Engineer: The target is a type II toxin-antitoxin system RelE/ParE family toxin: MVRITIVRSLALEIKKKFSKSEANKILDLLYTLEESPSKGKTVGNVGGVIIRELKYKGFRFYFVTDGFVLNCMKEKELIDLLMHFVRMSDKRKQQKVIDEIKEVLRNIGPSGFV

The starting binder is a nanobody: QVQLVESGGSLVQPGGSLRLSCAASGRSISHYDVGWFRQAPGKEREFVAAIDAFDGTTNYADSAKGRFTLSRDNTKNTVYLQMNSLKPDDTAVYYCAAIYITWNPGLPEDYDYWGQGTQVTVSS

Co-folded model of the target and the binder:
């Protein structure tokens, strides 16, 4: 069973964009992924870290796992995390990390251009 | 959804200590903002303390600061309110309440799920 952790910035954005009732329904739905972790779509793997996407009413949530905990985040936070992977990669691995990030970005696409 | 049951309320002498428990079932308590409220006879429910689900930040009413401590034990699916230096003014029914995310942790109406309460009585 996977444990869900929702990053604080995503929690704040949910609070900002939704009513209390809707925000709490979204959080209940996201936490059900602990029982059904295969729901999201796998959008890539960067440096051995699997990335999944879940959609809810036009909003996209990204799940990044360390093997025990699934961190739920929005697209901006995912992109920031991926750029940190590039900066932290050593010289021998950096091109592979960049290629893996490009594949993730292709799979998630621009949110506003459907 | 989540069910909450308070326990640990009893009669205690002034200056004594008591630990209240809020046991959750149906869902993991670690996902919820949890608040403790109390209601003395003839008074409105008042805020005591709250703990944030996302970063563990605690907030205490002025009457509780320095005397009461919130903690969470996820392995027992339980939130605790440790109450020290109890005073007669602390006599009340204590309720725990939960919601995934609260806008105002001090407002009872911000919480969706409530326990049935546990009586604390402080008298000589």
């Amino acid at each position: 069973m996977v444990r869900i952790t929702i990053v604080r910035s995503l929690a704040l954005e949910i609070k900002k964009k939704f009513s209390k009732s809707e925000a709490n329904k979204i959080l209940d739905l996201l936490y059900t992924l602990e029982e059904s972790p295969s729901k999201g779509k796998t959008v890539g793997n960067v440096g051995g870290v699997i990335i999944r996407e879940l959609k809810y009413k036009g909003f996209r949530f990204y799940f990044v796992t360390d093997g025990f905990v699934l961190n739920c985040m929005k697209e901006k936070e995912l992109i920031d995390l991926l750029m940190h992977f590039v900066r932290m990669s050593d010289k021998r691995k950096q091109q592979k990390v960049i290629d893996e990030i490009k594949e993730v970005l292709r799979n998630i696409g621009p949110s506003g251009f459907v | 959804q989540v069910q909450l049951v308070e326990s640990g309320g009893s009669l205690v002498q002034p200056g004594g200590s008591l630990r209240l428990s809020c046991a959750a079932s149906g869902r993991s308590i670690s996902h919820y903002d949890v608040g403790w409220f109390r209601q003395a006879p003839g008074k409105e429910r008042e805020f005591v303390a709250a703990i944030d689900a996302f970063d563990g930040t605690t907030n205490y009413a002025d009457s509780a600061k320095g005397r009461f401590t919130l903690s969470r034990d996820n392995t027992k699916n339980t939130v605790y309110l440790q109450m020290n230096s109890l005073k007669p003014d602390d006599t009340a029914v204590y309720y725990c309440a939960a919601i995934y995310i609260t806008w105002n942790p001090g407002l009872p109406e911000d919480y969706d799920y409530w326990g049935q309460g546990t009586q604390v009585t402080v008298s000589s």

With each chain numbered sequentially, where do they meet?

Analyst: Mostly on the target's helices, from Arg8 to Glu34. The binder's CDR1 reaches target Asp28, Tyr31 and Glu34, CDR2 meets Ile6, Arg8 and Ala11, and CDR3 covers Lys15, Lys20, Asn24 and Leu27. Every structure and binding outcome here is computed, and none is measured.

Engineer: Is swapping binder His31 to Asp expected to enhance or reduce affinity?

Analyst: It is expected to reduce it. His31 packs against target Tyr31 and hydrogen-bonds to Glu34. The variant has no reliable pose, but Asp plausibly loses the ring contact and repels Glu34. The start remains the running best.

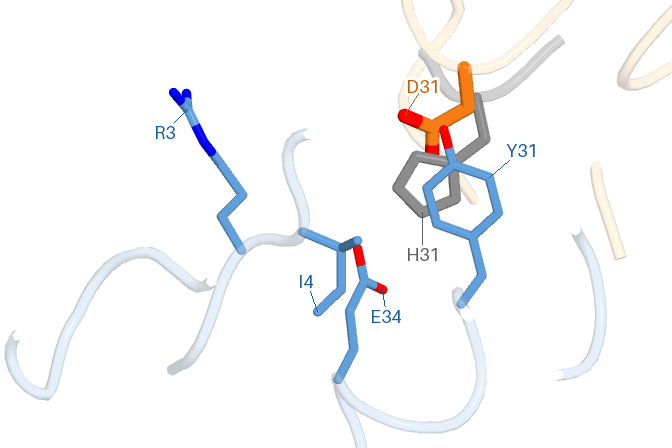
Binder His31 to Asp near target Tyr31 and Glu34, with the old side chain gray, the new one orange and target residues blue. Here and below, any dashes link polar atoms that lie close in one sampled model; a bond that most other predictions lack is treated as absent in the text.

Engineer: Tell me if His31 to Met, Thr102 to Gln and Asp110 to Thr compromise binding.

Analyst: Yes, predicted binding is badly compromised, with no dependable pose. Met cannot reproduce the histidine's bond to target Glu34. However, binder Thr102, whose backbone bonds to target Lys15, and Asp110, which grazes target Lys20, change too, so the blame cannot be assigned.

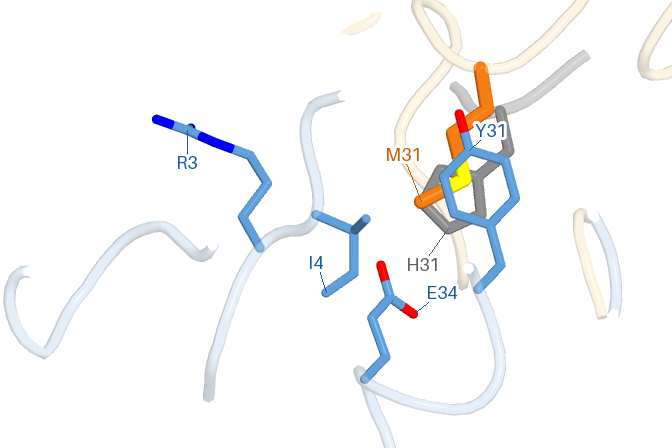
Binder His31 to Met near target Tyr31 and Glu34.

Engineer: My colleague thinks Ser28 to Ala, Ser30 to Arg and Tyr100 to Asn bind more poorly than the running best. Is that true?

Analyst: No, predicted binding is comparable. Asn100 keeps the backbone bond to target Asn24 and touches Leu27, but loses Asp28 and Tyr31. Binder Ile99 also leaves target Lys20. The new Arg30 forms a salt bridge with target Glu34, perhaps compensating, though it sits near the like-charged Arg3. Ala28, like the serine, makes no lasting contact. None is kept.

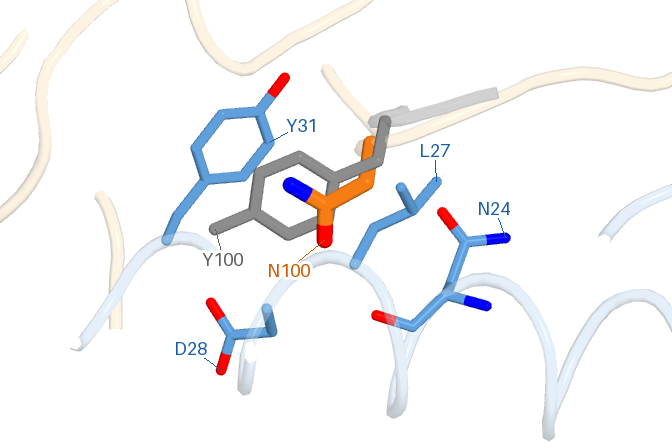
Binder Tyr100 to Asn near target Asn24, Leu27, Asp28 and Tyr31.

Engineer: Do His31 to Tyr, Asp55 to Thr and Ile99 to Asp improve recognition of the target?

Analyst: No, modelled recognition worsens, and the pose is uncertain. The swaps remove Asp55's salt bridge to target Arg8, alter the partner of target Glu34, and replace Ile99's nonpolar packing on target Lys20 and Asn24 with a charge. Any could matter.

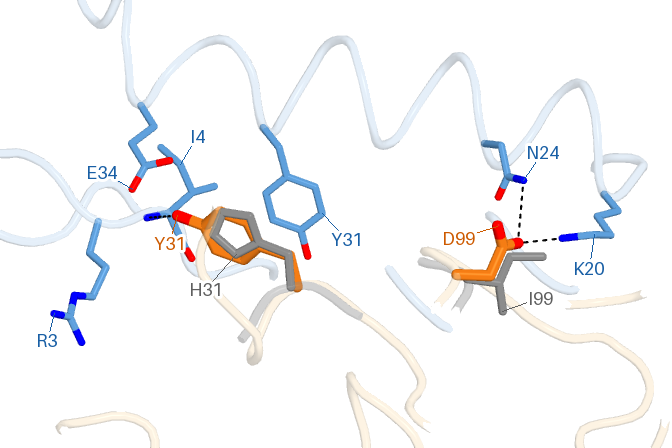
Binder His31 to Tyr and Ile99 to Asp, with target Lys20, Asn24, Tyr31 and Glu34.

Engineer: Is Tyr100 to Arg expected to raise or lower affinity?

Analyst: It is expected to do neither. The long arginine preserves packing on target Asn24, Leu27, Asp28 and Tyr31, and turns the hydrogen bond with Asp28 into a salt bridge. But binder Arg27 loses its own bridge to Asp28, so this looks like an even trade. Tyr100 stays.

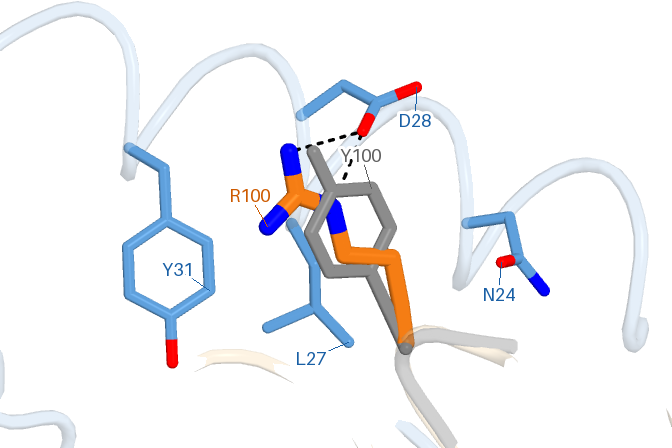
Binder Tyr100 to Arg near target Asn24, Leu27, Asp28 and Tyr31.

Engineer: Tell me if Ile99 to Tyr with Tyr100 to Val compromises binding.

Analyst: Yes, severely in the prediction, which finds no trustworthy pose. Tyr99 may crowd target Lys20 and Asn24, where Ile fits, while the short Val100 cannot hydrogen-bond to target Asp28. The effects can't be separated.

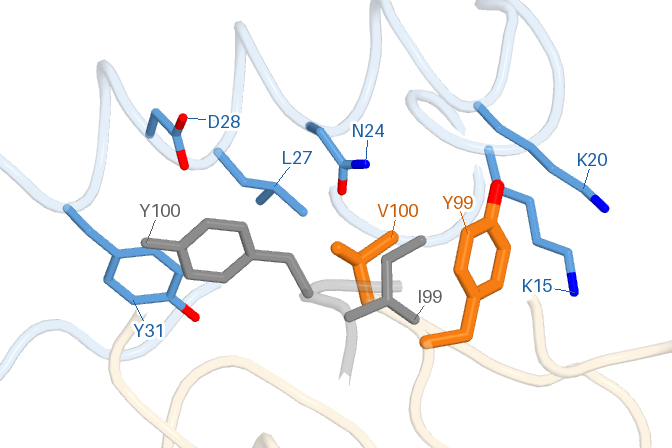
Binder Ile99 to Tyr and Tyr100 to Val, with target Lys20, Asn24, Asp28 and Tyr31.

Engineer: Is my colleague right that Asp55 to Ser, Tyr100 to Trp and Asp110 to Phe bind more poorly than the running best?

Analyst: Yes, the design is predicted to bind far more poorly, with no settled pose. It removes acidic groups near target Arg8 and Lys20 and puts a larger ring where tyrosine bonds to target Asp28. The cause is unresolved, and the start still leads.

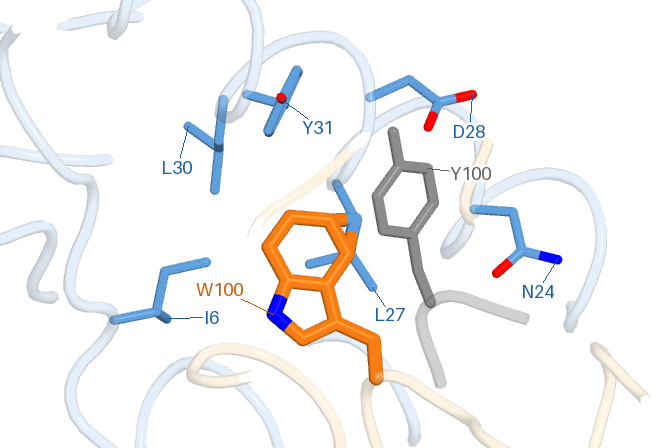
Binder Tyr100 to Trp near target Leu27, Asp28, Leu30 and Tyr31.

Engineer: Do Asp55 to Trp and Ile101 to Leu improve recognition?

Analyst: Yes, predicted recognition improves. In CDR2, Trp55 gives up the salt bridge and lies across target Arg8, Ala11 and Leu12. In CDR3, Leu101 loses target Ala11 but retains Lys15, Leu27 and the backbone bond to Asn24. Binder Asp110 gains a salt bridge to target Lys20. Covering nonpolar surface may outweigh the lost charge pair, though neither swap is isolated. This becomes the running best.

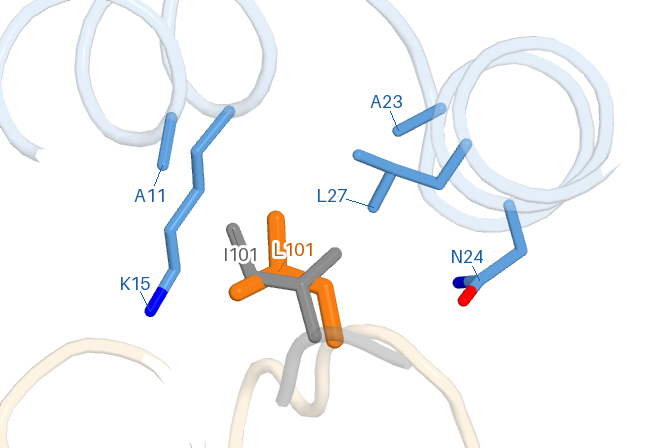
Binder Ile101 to Leu near target Ala11, Lys15, Asn24 and Leu27.

Engineer: Are Arg27 to Ser and Leu101 to Gln expected to enhance or reduce affinity?

Analyst: They are expected to reduce it sharply, and no convincing pose emerges. Ser27 cannot form a salt bridge with target Asp28, and Gln101 brings a polar amide to where leucine packs on target Lys15 and Leu27. Either could be costly.

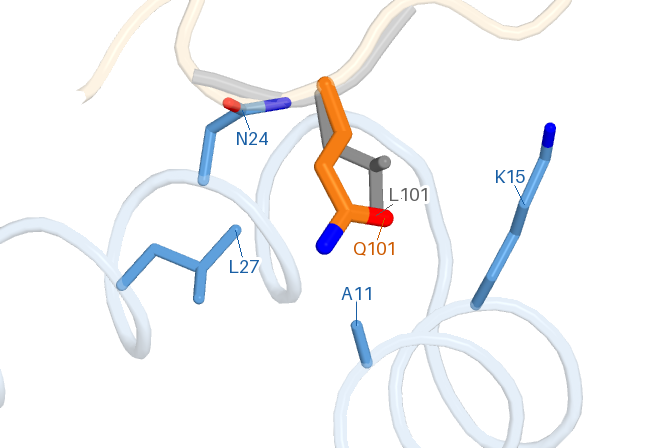
Binder Leu101 to Gln, laid onto the earlier design's pose, near target Ala11, Lys15 and Leu27.

Engineer: Tell me if Tyr100 to Asp compromises binding.

Analyst: Yes, predicted binding falls steeply and the pose is unreliable. Tyrosine packs on target Leu27 and Tyr31 and bonds to Asp28. Since the similarly sized Asn is tolerated in an earlier design, albeit with other swaps, the likely problem is negative charge beside target Asp28.

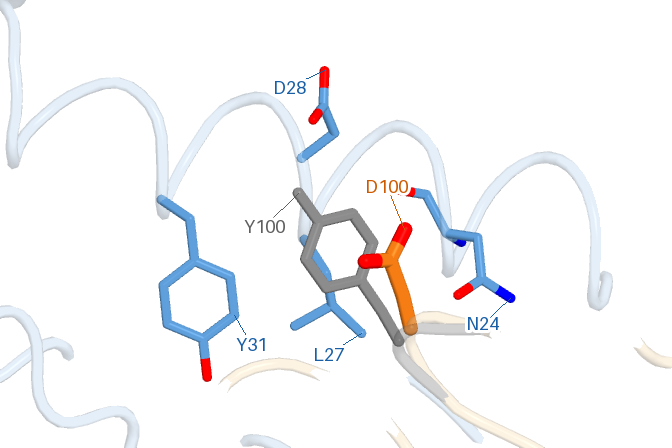
Binder Tyr100 to Asp, laid onto the earlier design's pose, near target Leu27, Asp28 and Tyr31.

Engineer: My colleague thinks Ser28 to Pro, Ile99 to Ala and Leu101 to Phe bind more poorly than the running best. Do they?

Analyst: No, they are predicted to bind more strongly. Phe101 keeps target Lys15 and Leu27 and adds Ala11, Ile14 and Ala23, apparently filling a hydrophobic pocket. Ala99 only brushes target Lys20, as Pro28 does Glu34. Binder Asp112 now engages target Lys20 and Asn24, and Trp103 bonds to the Lys15 backbone. Some contacts go, including the backbone bonds from binder positions 100 and 101 to target Asn24. Credit can't be divided, and all three swaps enter the running best.

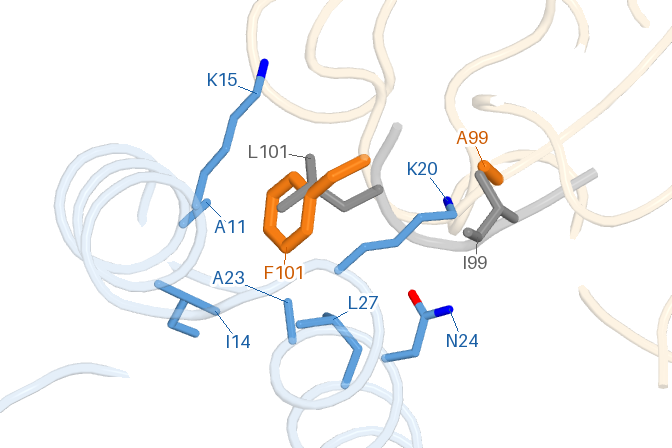
Binder Leu101 to Phe and Ile99 to Ala, with target Ala11, Ile14, Lys15, Lys20, Ala23 and Leu27.

Engineer: Does Asp112 to Gly improve recognition?

Analyst: No, computed recognition worsens. Glycine loses both the salt bridge to target Lys20 and the hydrogen bond to Asn24. Binder Asp110 trades its backbone bond to Lys20 for a salt bridge, and Arg27 pairs with target Glu35, but these apparently don't compensate. Asp112 stays.

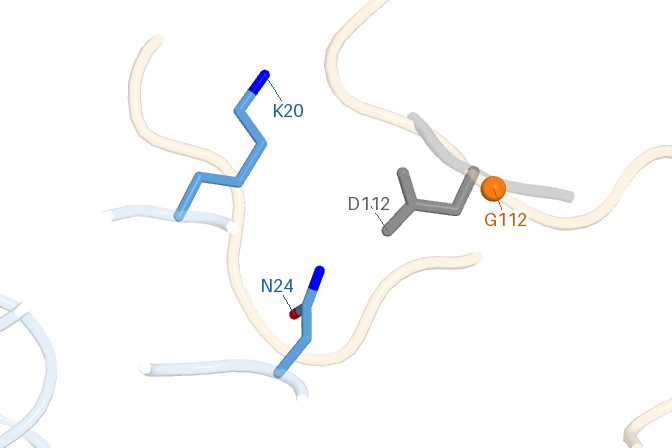
Binder Asp112 to Gly near target Lys20 and Asn24.

Engineer: Are His31 to Leu and Trp103 to Phe expected to raise or lower affinity?

Analyst: They are expected to lower it greatly, leaving no credible pose. Trp103 packs on target Lys15 and Lys20 and bonds to the Lys15 backbone, and Phe lacks its ring NH. Leu31 likewise cannot bond to target Glu34. Either loss may contribute.

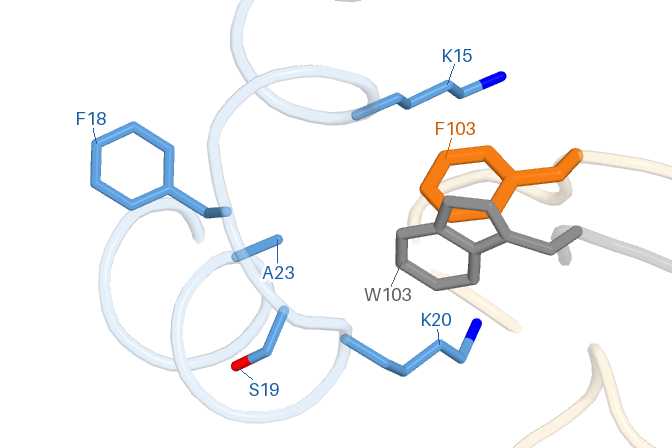
Binder Trp103 to Phe near target Lys15, Phe18 and Lys20.

Engineer: Tell me if Trp55 to Asp with Ala99 to Ile compromises binding.

Analyst: Yes, heavily in the model, with no firm pose, although both are the starting residues. Asp gives up tryptophan's packing on target Arg8, Ala11, Leu12 and Lys15. Ile99, near target Lys20, might no longer fit alongside binder Phe101. A residue's value seems to depend on the rest of the design.

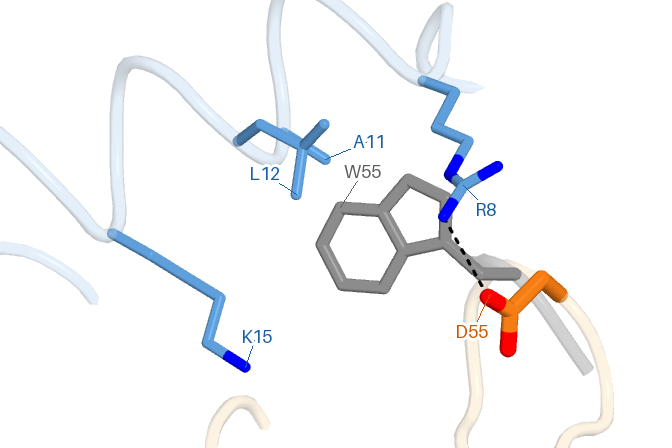
Binder Trp55 to Asp near target Arg8, Ala11, Leu12 and Lys15.

Engineer: Is it true, as my colleague thinks, that Asp33 to Ser binds more poorly than the running best?

Analyst: No, predicted binding is stronger. Neither residue at this CDR1 position holds a contact with the target, so direct contacts don't explain it. Binder Pro28 gains packing on target Arg3, and Phe54 on target Leu27, which suggests the loops settle differently. This is the new running best.

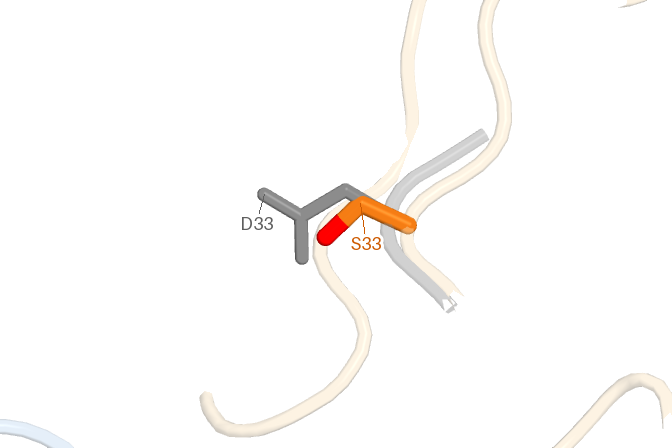
Binder Asp33 to Ser, with no target residue close enough to draw.

Engineer: Does Ala99 to Gly improve recognition?

Analyst: No, modelled recognition is essentially unaffected. The alanine only skims target Lys20, so its methyl probably contributes little. Glycine loses that touch, and binder Asp110 loses its backbone bond to Lys20, at no clear cost. Ala99 stays.

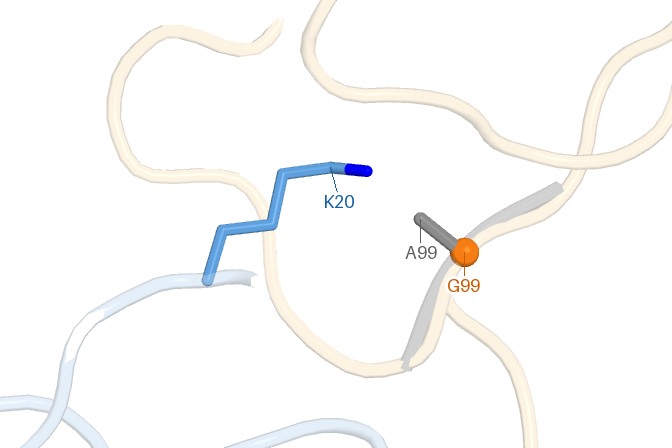
Binder Ala99 to Gly near target Lys20.

Engineer: Are Tyr100 to His, Phe101 to Met and Asp110 to Asn expected to enhance or reduce affinity?

Analyst: They are expected to reduce it. His100 still bonds to target Asp28 but stops packing on it and on Asn24. Met101 loses target Ala23, while Asn110 keeps the backbone bond to Lys20. Binder Trp103 gains target Ser19 and Ala23, but Trp55 leaves Lys15. Looser packing is a plausible cause, with no single swap accountable.

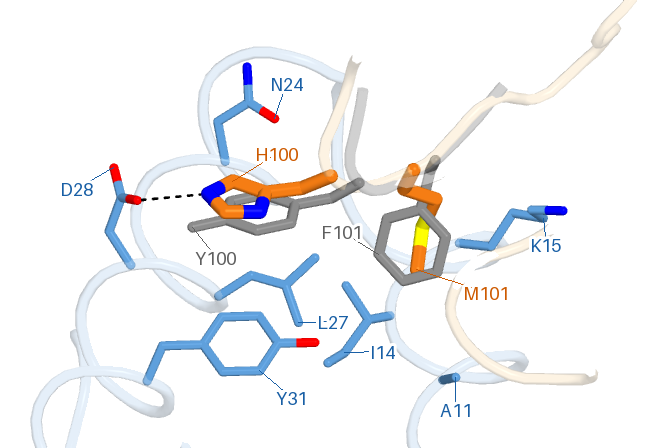
Binder Tyr100 to His and Phe101 to Met, with target Ala11, Ile14, Leu27, Asp28 and Tyr31.

Engineer: Tell me if Trp103 to Phe, Asp110 to Gln and Asp112 to Pro compromise binding.

Analyst: Yes, predicted binding is far weaker and no pose is dependable. All three original residues contact target Lys20. The swaps remove the tryptophan's bond to target Lys15 and both negative charges, and proline may distort CDR3. Losing Asp112 alone already costs predicted affinity, so it probably contributes.

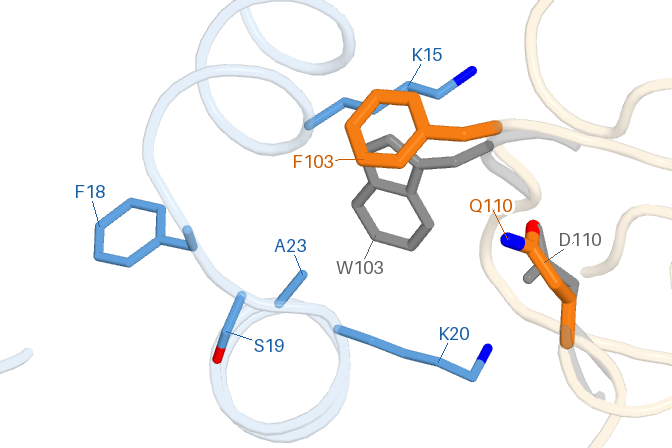
Binder Trp103 to Phe and Asp110 to Gln, laid onto the earlier design's pose, with target Lys15 and Lys20.

Engineer: Which design is best overall?

Analyst: The one carrying Ser28 to Pro, Asp33 to Ser, Asp55 to Trp, Ile99 to Ala and Ile101 to Phe. It is predicted to bind far better than the start, with a confidently modelled interface. Its sequence is: QVQLVESGGSLVQPGGSLRLSCAASGRPISHYSVGWFRQAPGKEREFVAAIDAFWGTTNYADSAKGRFTLSRDNTKNTVYLQMNSLKPDDTAVYYCAAAYFTWNPGLPEDYDYWGQGTQVTVSS

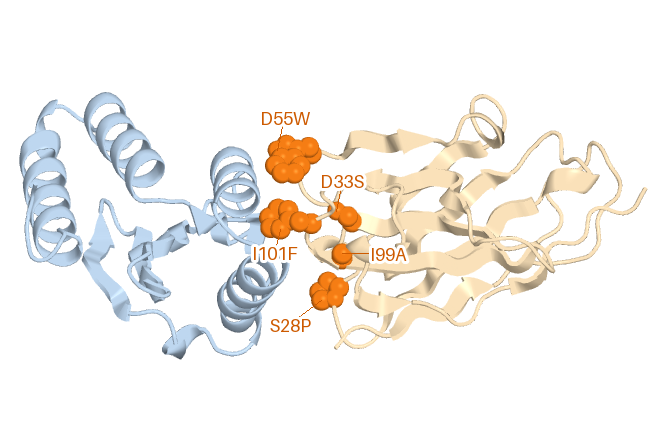
The final complex, with the target pale blue, the binder pale orange and side chains that differ from the start as orange spheres.

Engineer: What does this target want from a binder?

Analyst: The predictions favor aromatic cover over its helices: binder Phe101 among target Ala11, Ile14, Ala23 and Leu27, Trp55 across target Arg8 and Leu12, Phe54 against target Ile6, and Trp103 between target Lys15 and Lys20. Much of that evidence comes from combined swaps.

Around this core, they favor matched polar partners: binder His31 for target Glu34, Asp112 for target Lys20 and Asn24, and Tyr100 for target Asp28, where Arg does about as well in the starting design. In the best design, position 99 can be Ala or Gly, and Ser beats Asp at 33.

The clearest things to avoid are Asp at binder positions 31 or 100, beside the target's acids, and losing Asp112. Less certainly, the predictions disfavor a polar residue at 101, bulk at 99 and replacing either interface tryptophan.